# Substitutions in a minibinder against RnfH

The starting design is a helical minibinder of 63 residues, modelled against protein RnfH from Hahella chejuensis. Every structure and outcome here is computed, and none rests on a binding measurement.

Target sequence: MDKLKIQVEVAYALPEQQKIIPLAVVEGTTAYEAVQMSGITHFFPQIELDSAKMGIFGKSIPEPKSHALREGDRVEIYRPLKIDPKQARLNRAKKG

Starting binder sequence: SEEERVVRLFMRRAKKEFPGLSDETIRKAARAGYQYYREMGVSLKRGLSFARFILRQTLRDLQ

Predicted starting complex, target first:
Amino acid sequence: MDKLKIQVEVAYALPEQQKIIPLAVVEGTTAYEAVQMSGITHFFPQIELDSAKMGIFGKSIPEPKSHALREGDRVEIYRPLKIDPKQARLNRAKKG
Amino acid sequence: SEEERVVRLFMRRAKKEFPGLSDETIRKAARAGYQYYREMGVSLKRGLSFARFILRQTLRDLQ
């Protein structure tokens, strides 16, 4: 018997560009895993997946690596605030 | 058109929810959400939910 797949979405938005990627994942897939599977970090390399804040329909997820998704969930990846030291370091390296 | 009516109704509520954002910014988000609804066959509610996500991210950029 095949494991049931659920339909979820992964979304990210910049001021001039936004993307939403629908995908099917196995029940029990976490928000973090769905973001990896979607490939959205390929389109937005500035996303630091290990520190990224995420939510479901506007409601923040405290632990994306352990938050199992449900049918119809949208994982929303939030941009970091400007005061994030890790993001500042990454930006300098990119300008390099 | 249906899009213009949906966008107008969305803007009326969104201007209250997102008071620091311009009409043009809100309108662009509404159209992106409407397009998602139409192109992917999702519900209008899901399309407008995507529009609100865009606006929440935009508002955080102004902080």
């Amino acid at each position: 018997m095949d494991k049931l797949k659920i339909q979820v979405e992964v979304a990210y938005a910049l001021p001039e560009q936004q993307k939403i990627i629908p995908l099917a994942v196995v029940e029990g897939t976490t928000a973090y895993e769905a973001v990896q599977m979607s490939g959205i970090t390929h389109f937005f390399p500035q996303i630091e997946l290990d520190s990224a804040k995420m939510g479901i329909f506007g409601k923040s997820i405290p632990e994306p690596k352990s938050h199992a998704l449900r049918e119809g969930d949208r994982v929303e990846i939030y941009r970091p605030l400007k005061i994030d030291p890790k993001q500042a370091r990454l930006n300098r390296a990119k300008k390099g | 058109s249906e899009e213009e009516r949906v966008v107008r109704l969305f803007m009326r509520r969104a201007k209250k929810e997102f008071p620091g954002l311009s009409d043009e910014t809100i309108r662009k988000a509404a159209r992106a959400g409407y397009q998602y609804y139409r192109e992917m066959g999702v519900s209008l509610k899901r399309g407008l939910s995507f529009a609100r996500f865009i606006l929440r991210q935009t508002l955080r950029d102004l902080q």

The binder's third helix lies across the target's strands and adjoining loops. At its centre, Phe50 and Phe53 cover a patch that includes target Ala11, Ala13, Ile20 and Tyr78. Binder Arg46, Arg56 and Asp61 form salt bridges with target Glu9, Glu76 and Arg79, respectively. From helix 2, Tyr36 hydrogen-bonds to target Glu9, and Met40 rests against target Pro22.

## Trial 1: R46L, I54Y, Q57V

How do leucine, tyrosine and valine fare along helix 3?

Result: Predicted affinity is far lower, and the starting design remains the current lead. The variant cannot be placed reliably. Leucine cannot reproduce Arg46's salt bridge to target Glu9 or its hydrogen bond to the target's Gly72 backbone, a plausible cost, though the other substitutions may contribute.

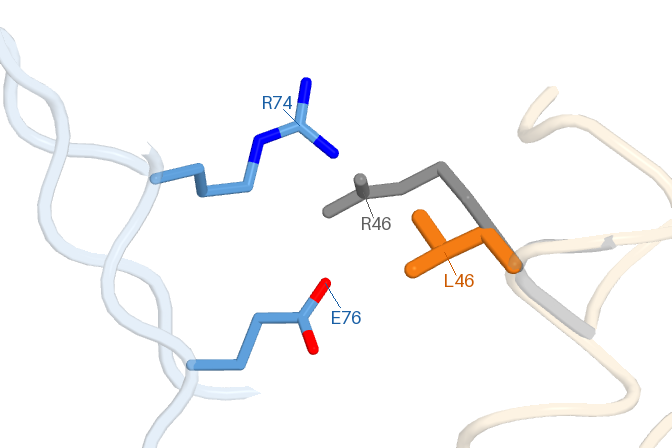
R46L near target Arg74 and Glu76, with the old binder overlaid on the new pose, the old side chain gray, the new orange and target residues blue. These views use one predicted model apiece and draw its polar contacts as dashes; only those that persist from model to model count as bonds in the text.

## Trial 2: R13K, E17D

What follows from swaps in helix 1 that preserve charge?

Result: The pair is expected to hurt binding and is dropped. Neither position touches the target consistently, before or after. Contacts shift elsewhere, with binder Phe50 leaving target Ala11 for Arg74, but they offer no clear explanation.

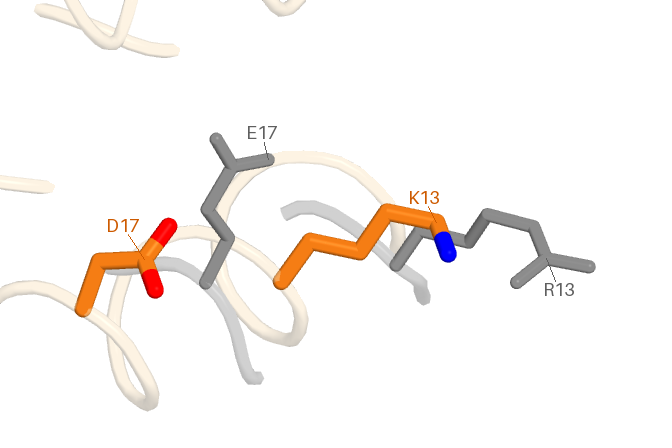
R13K and E17D, with no target residue close enough to draw.

## Trial 3: Q57E, R60K

What do glutamate and lysine do late in helix 3?

Result: The variant is predicted to bind better and becomes the current lead. Glu57 keeps the glutamine's contacts while adding a salt bridge to target Arg79 and a hydrogen bond to its backbone. Lys60 bonds to that backbone as the arginine did, and also meets target Leu81. This fuller grip on the loop may outweigh losing binder Arg56's salt bridge to target Glu76.

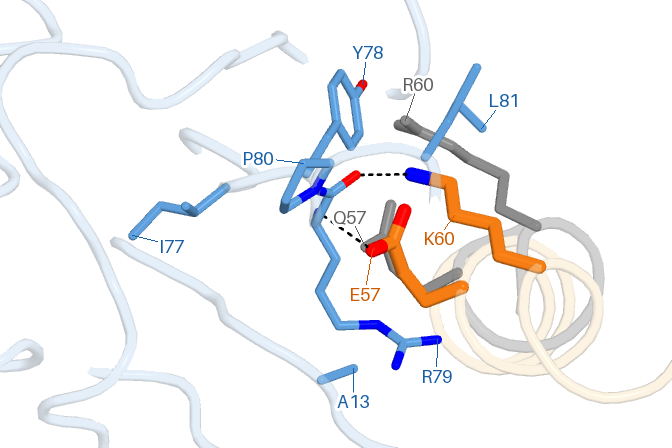
Q57E and R60K beside target Tyr78, Arg79 and Leu81.

## Trial 4: S49D, I54K, L62W

What if helix 3 takes two more charges, and the tail a tryptophan?

Result: Predicted affinity is higher, and all three substitutions carry forward. Asp49 turns serine's hydrogen bond with target Arg74 into a salt bridge, although it sits near the target's negative Glu76. Where Ile54 only leaned on target Gln18, Lys54 hydrogen-bonds to it and to the backbone of target Leu14 and Pro15. Lysine's long reach and charged tip suit backbone oxygens. Trp62, like the leucine, makes no lasting contact, so the polar pair seems the likelier source of the gain.

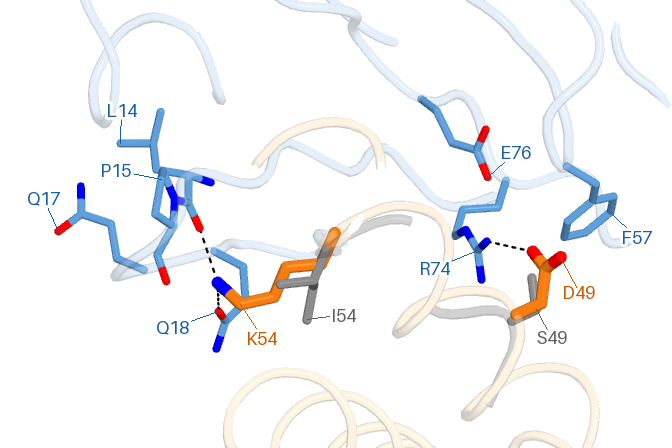
I54K and S49D among target Leu14, Pro15, Gln18, Arg74 and Glu76.

## Trial 5: K60V, D61L

How does a nonpolar end to helix 3 compare?

Result: Predicted affinity is essentially unchanged, so the current lead stays. Leu61 gives up aspartate's salt bridge to target Arg79, while Val60 still touches that arginine and bonds to it through the binder's backbone. New contacts, such as binder Trp62 against target Lys82, may compensate.

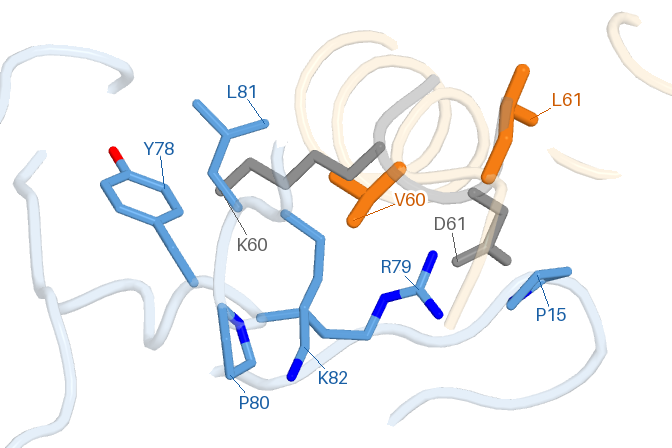
K60V and D61L near target Arg79, Leu81 and Lys82.

## Trial 6: K54I, E57Q, K60R

What happens when these helix 3 positions regain their starting residues?

Result: The change is expected to reduce affinity sharply and is discarded. Ile54 touches target Gln18 but loses lysine's hydrogen bonds. Arg60 loses the bond to target Arg79 and only grazes Tyr78 and Leu81. Gln57 keeps the glutamate's contacts, though without a charge to complement Arg79.

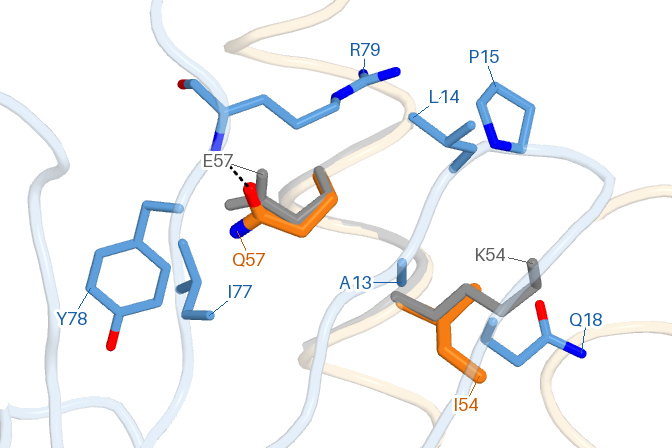
E57Q and K54I with target Pro15, Gln18, Tyr78 and Arg79.

## Trial 7: M40K, R46Y, F50W

What comes of lysine in helix 2 and new aromatic rings in helix 3?

Result: This design is predicted to bind far worse and is set aside. Its placement is uncertain. Binder Met40 and Phe50 both touch target Ile20 in the current lead, where charge or extra bulk may fit poorly, and Tyr46 lacks the charge to pair with target Glu9.

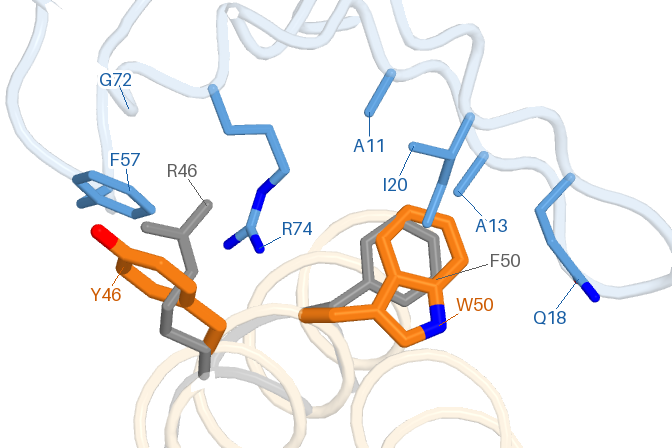
F50W and R46Y near target Gln18, Ile20, Phe57 and Arg74.

## Trial 8: D49S, K60R, W62L

How do the original residues at 49, 60 and 62 fare now?

Result: They are computed to be strongly unfavorable and are not kept. Ser49 offers target Arg74 a hydrogen bond in place of a salt bridge, and Arg60 leaves target Arg79 and Leu81 for Tyr78. Both changes may matter, whereas neither residue at 62 holds a persistent contact.

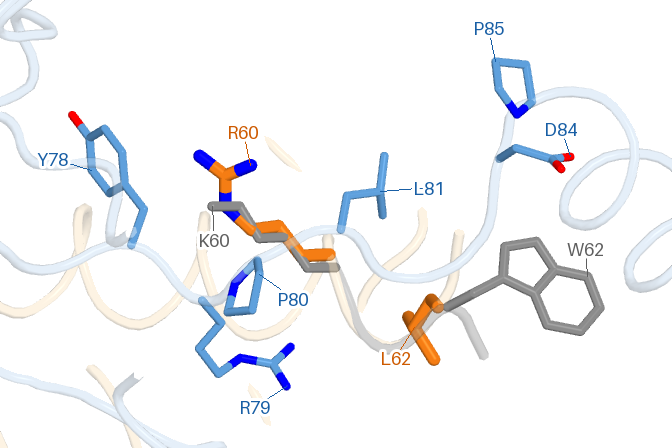
K60R and W62L near target Tyr78, Arg79, Leu81 and Pro85.

## Trial 9: K54N, T58L, D61L

What is the effect of asparagine and two leucines in helix 3?

Result: Predicted affinity is much lower, leaving the current lead in place. No dependable binding mode emerges. Asparagine may be too short for lysine's bonds to target Leu14 and Pro15, and Leu58 alters another neighbour of Pro15. D61L removes a salt bridge, but is tolerated alongside K60V in trial 5.

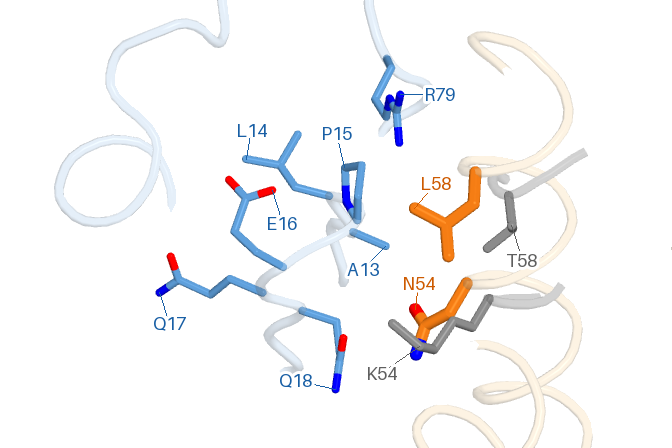
K54N and T58L beside target Leu14, Pro15 and Gln18.

## Trial 10: D49L, K60E, D61Q

What if helix 3 loses two aspartates and reverses the charge at 60?

Result: The set is expected to hurt binding greatly and is rejected. The modelled complex is too uncertain to read. The salt-bridge partners of target Arg74 and Arg79 are gone, as is the lysine that donates a hydrogen bond to Arg79's backbone, which probably weakens the polar fit.

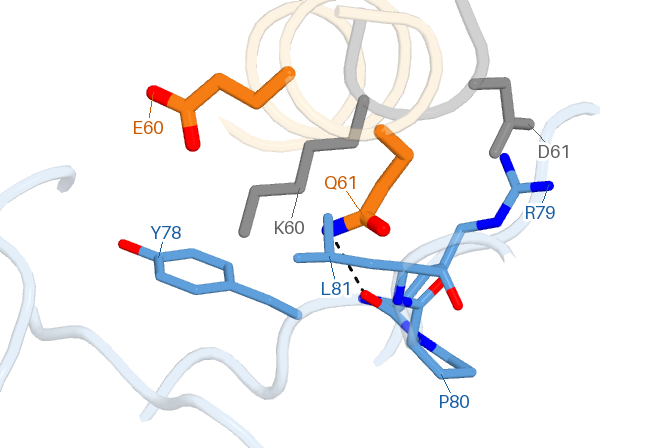
D61Q and K60E near target Arg79 and Leu81, with the old binder overlaid on the new pose.

## Trial 11: D49S, K54I, E57Q

How does helix 3 respond when these charged residues revert to neutral ones?

Result: The variant is predicted to bind much worse, and the current lead stands. Ser49 loses the salt bridge to target Arg74, and Ile54 touches target Ala13 and Gln18 without hydrogen bonding. Gln57 holds its contacts, but binder Lys60 loses its bond to target Arg79. Contact alone seems a poor replacement for polar pairing here.

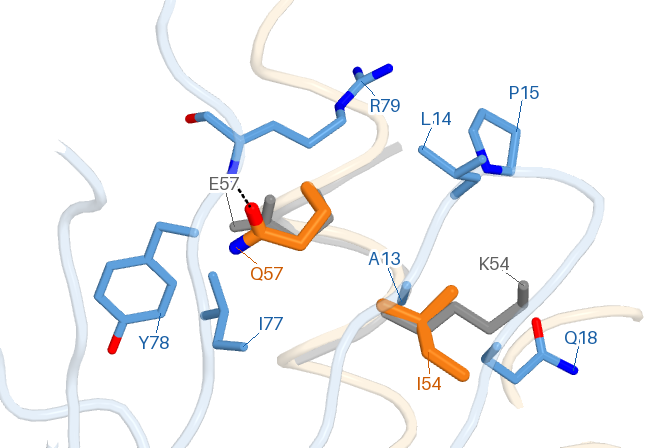
K54I and E57Q with target Ala13, Gln18, Tyr78 and Arg79.

## Trial 12: K28H, F53L, K60F

What do histidine in helix 2, and leucine and phenylalanine in helix 3, bring?

Result: Together they are computed to be highly unfavorable, so none is retained. The new contacts are unclear. In the current lead, Lys28 pairs with target Glu16, Lys60 bonds to target Arg79, and Phe53 spans target Ala11, Tyr12, Ala13, Glu76 and Tyr78. Leucine may cover that surface less fully, though losing either lysine could also matter.

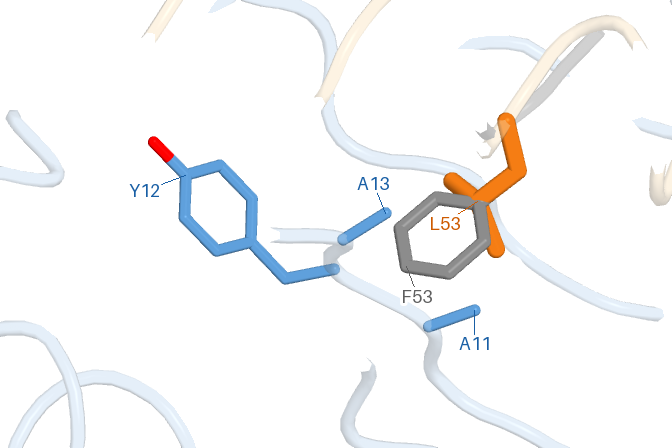
F53L by target Ala11, Tyr12 and Ala13, with the old binder overlaid on the new pose.

## Trial 13: E57Q, K60R, W62L

What if the binder's far end returns to its starting sequence?

Result: Predicted affinity is lower, and the current lead is kept. Gln57's backbone no longer bonds to target Arg79, and Arg60 trades Arg79 and Leu81 for target Tyr78. Leu62 reaches target Arg89, apparently without making up the loss. Trial 6, with K54I instead of W62L, falls further, suggesting that Lys54 matters more than Trp62.

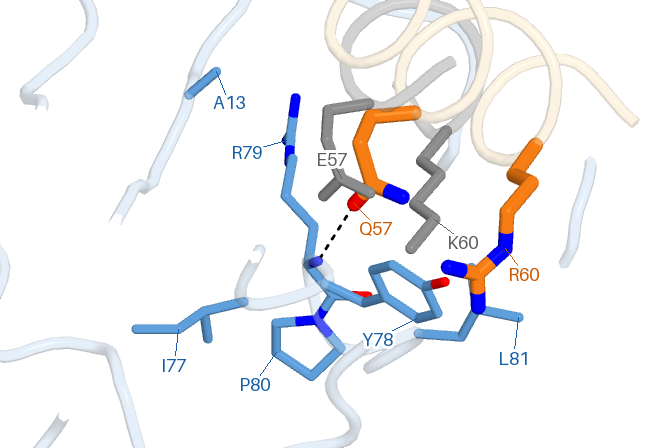
E57Q and K60R beside target Tyr78, Arg79 and Leu81.

## Trial 14: R46N, F53Y, T58Y

How do an asparagine and two tyrosines fare in helix 3?

Result: They are expected to reduce affinity substantially and are dropped. The binder's position becomes doubtful. Asn46 cannot form arginine's salt bridge with target Glu9, Tyr53 brings a hydroxyl to a largely nonpolar patch, and Tyr58 might crowd target Pro15. Their effects cannot be separated.

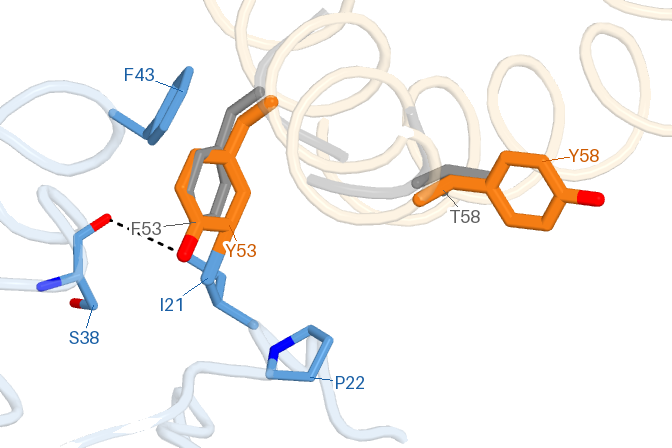
F53Y and T58Y near target Ile21, Pro22, Ser38 and Phe43, with the old binder overlaid on the new pose.

## Trial 15: G20D, T25I, T58I

What follows from aspartate in a loop and isoleucines in helices 2 and 3?

Result: The combination is expected to enhance affinity and becomes the current lead. Ile58 rests on target Pro15 as threonine did, and its nonpolar side chain may suit the proline ring better. Binder Glu57 also gains contact with target Arg79, while Arg46's backbone loses its bond to target Arg74. Positions 20 and 25 make no consistent contact, though indirect effects remain possible.

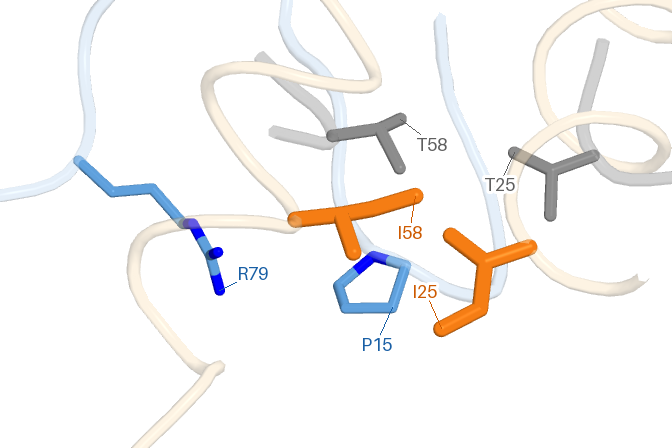
T58I and T25I, shown with target Pro15 and Arg79.

## Trial 16: R46L, F53S

What happens with leucine at 46 and serine at 53 in helix 3?

Result: Predicted affinity is far lower, and neither substitution is adopted. No trustworthy arrangement on the target appears. Removing both the partner of target Glu9 and the ring against target Ala11 and Tyr78 probably leaves the helix poorly anchored.

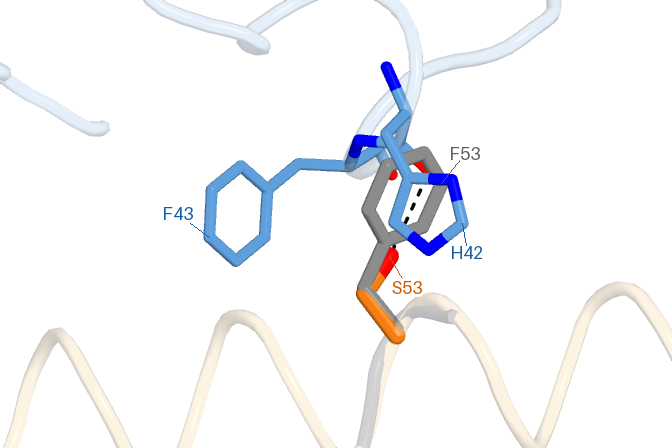
F53S near target His42 and Phe43, with the old binder overlaid on the new pose.

## Which design ranks best overall?

The design from trial 15 is predicted to bind far better than the start, with a confidently modelled interface. It carries G20D, T25I, S49D, I54K, Q57E, T58I, R60K and L62W.

Final binder sequence: SEEERVVRLFMRRAKKEFPDLSDEIIRKAARAGYQYYREMGVSLKRGLDFARFKLREILKDWQ

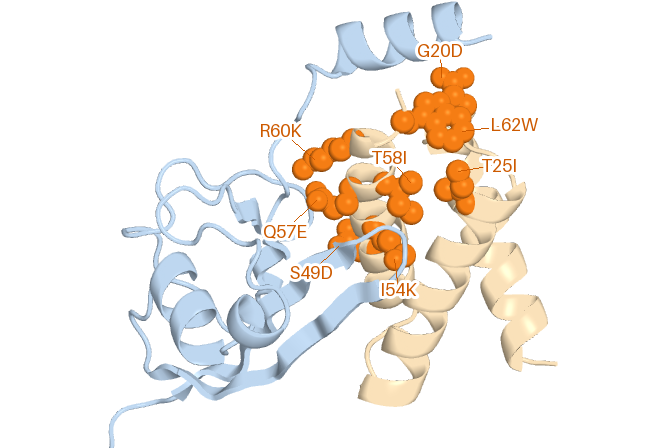
The final complex, with the target pale blue, the binder pale orange and side chains that differ from the start as orange spheres.

## What does RnfH want from a binder?

The predictions favor a helix with an aromatic centre flanked by charged partners. Binder Phe50 and Phe53 cover the target's strands around Ala11 and Ile20, supported by Tyr36 and Met40, while nonpolar Ile58 meets target Pro15.

Around that centre, they favor arginine at 46 for target Glu9, and acidic residues at 49 and 57 for target Arg74 and Arg79. Lysines at 54 and 60 supply hydrogen bonds to the target's backbone at Leu14, Pro15 and Arg79, although valine at 60 with leucine at 61 does about as well.

The predictions argue against replacing Arg46, Phe53 or Lys54 in the final design: every trial that removes one of them fares far worse. Because the substitutions always come in groups, each of these residue preferences remains an inference.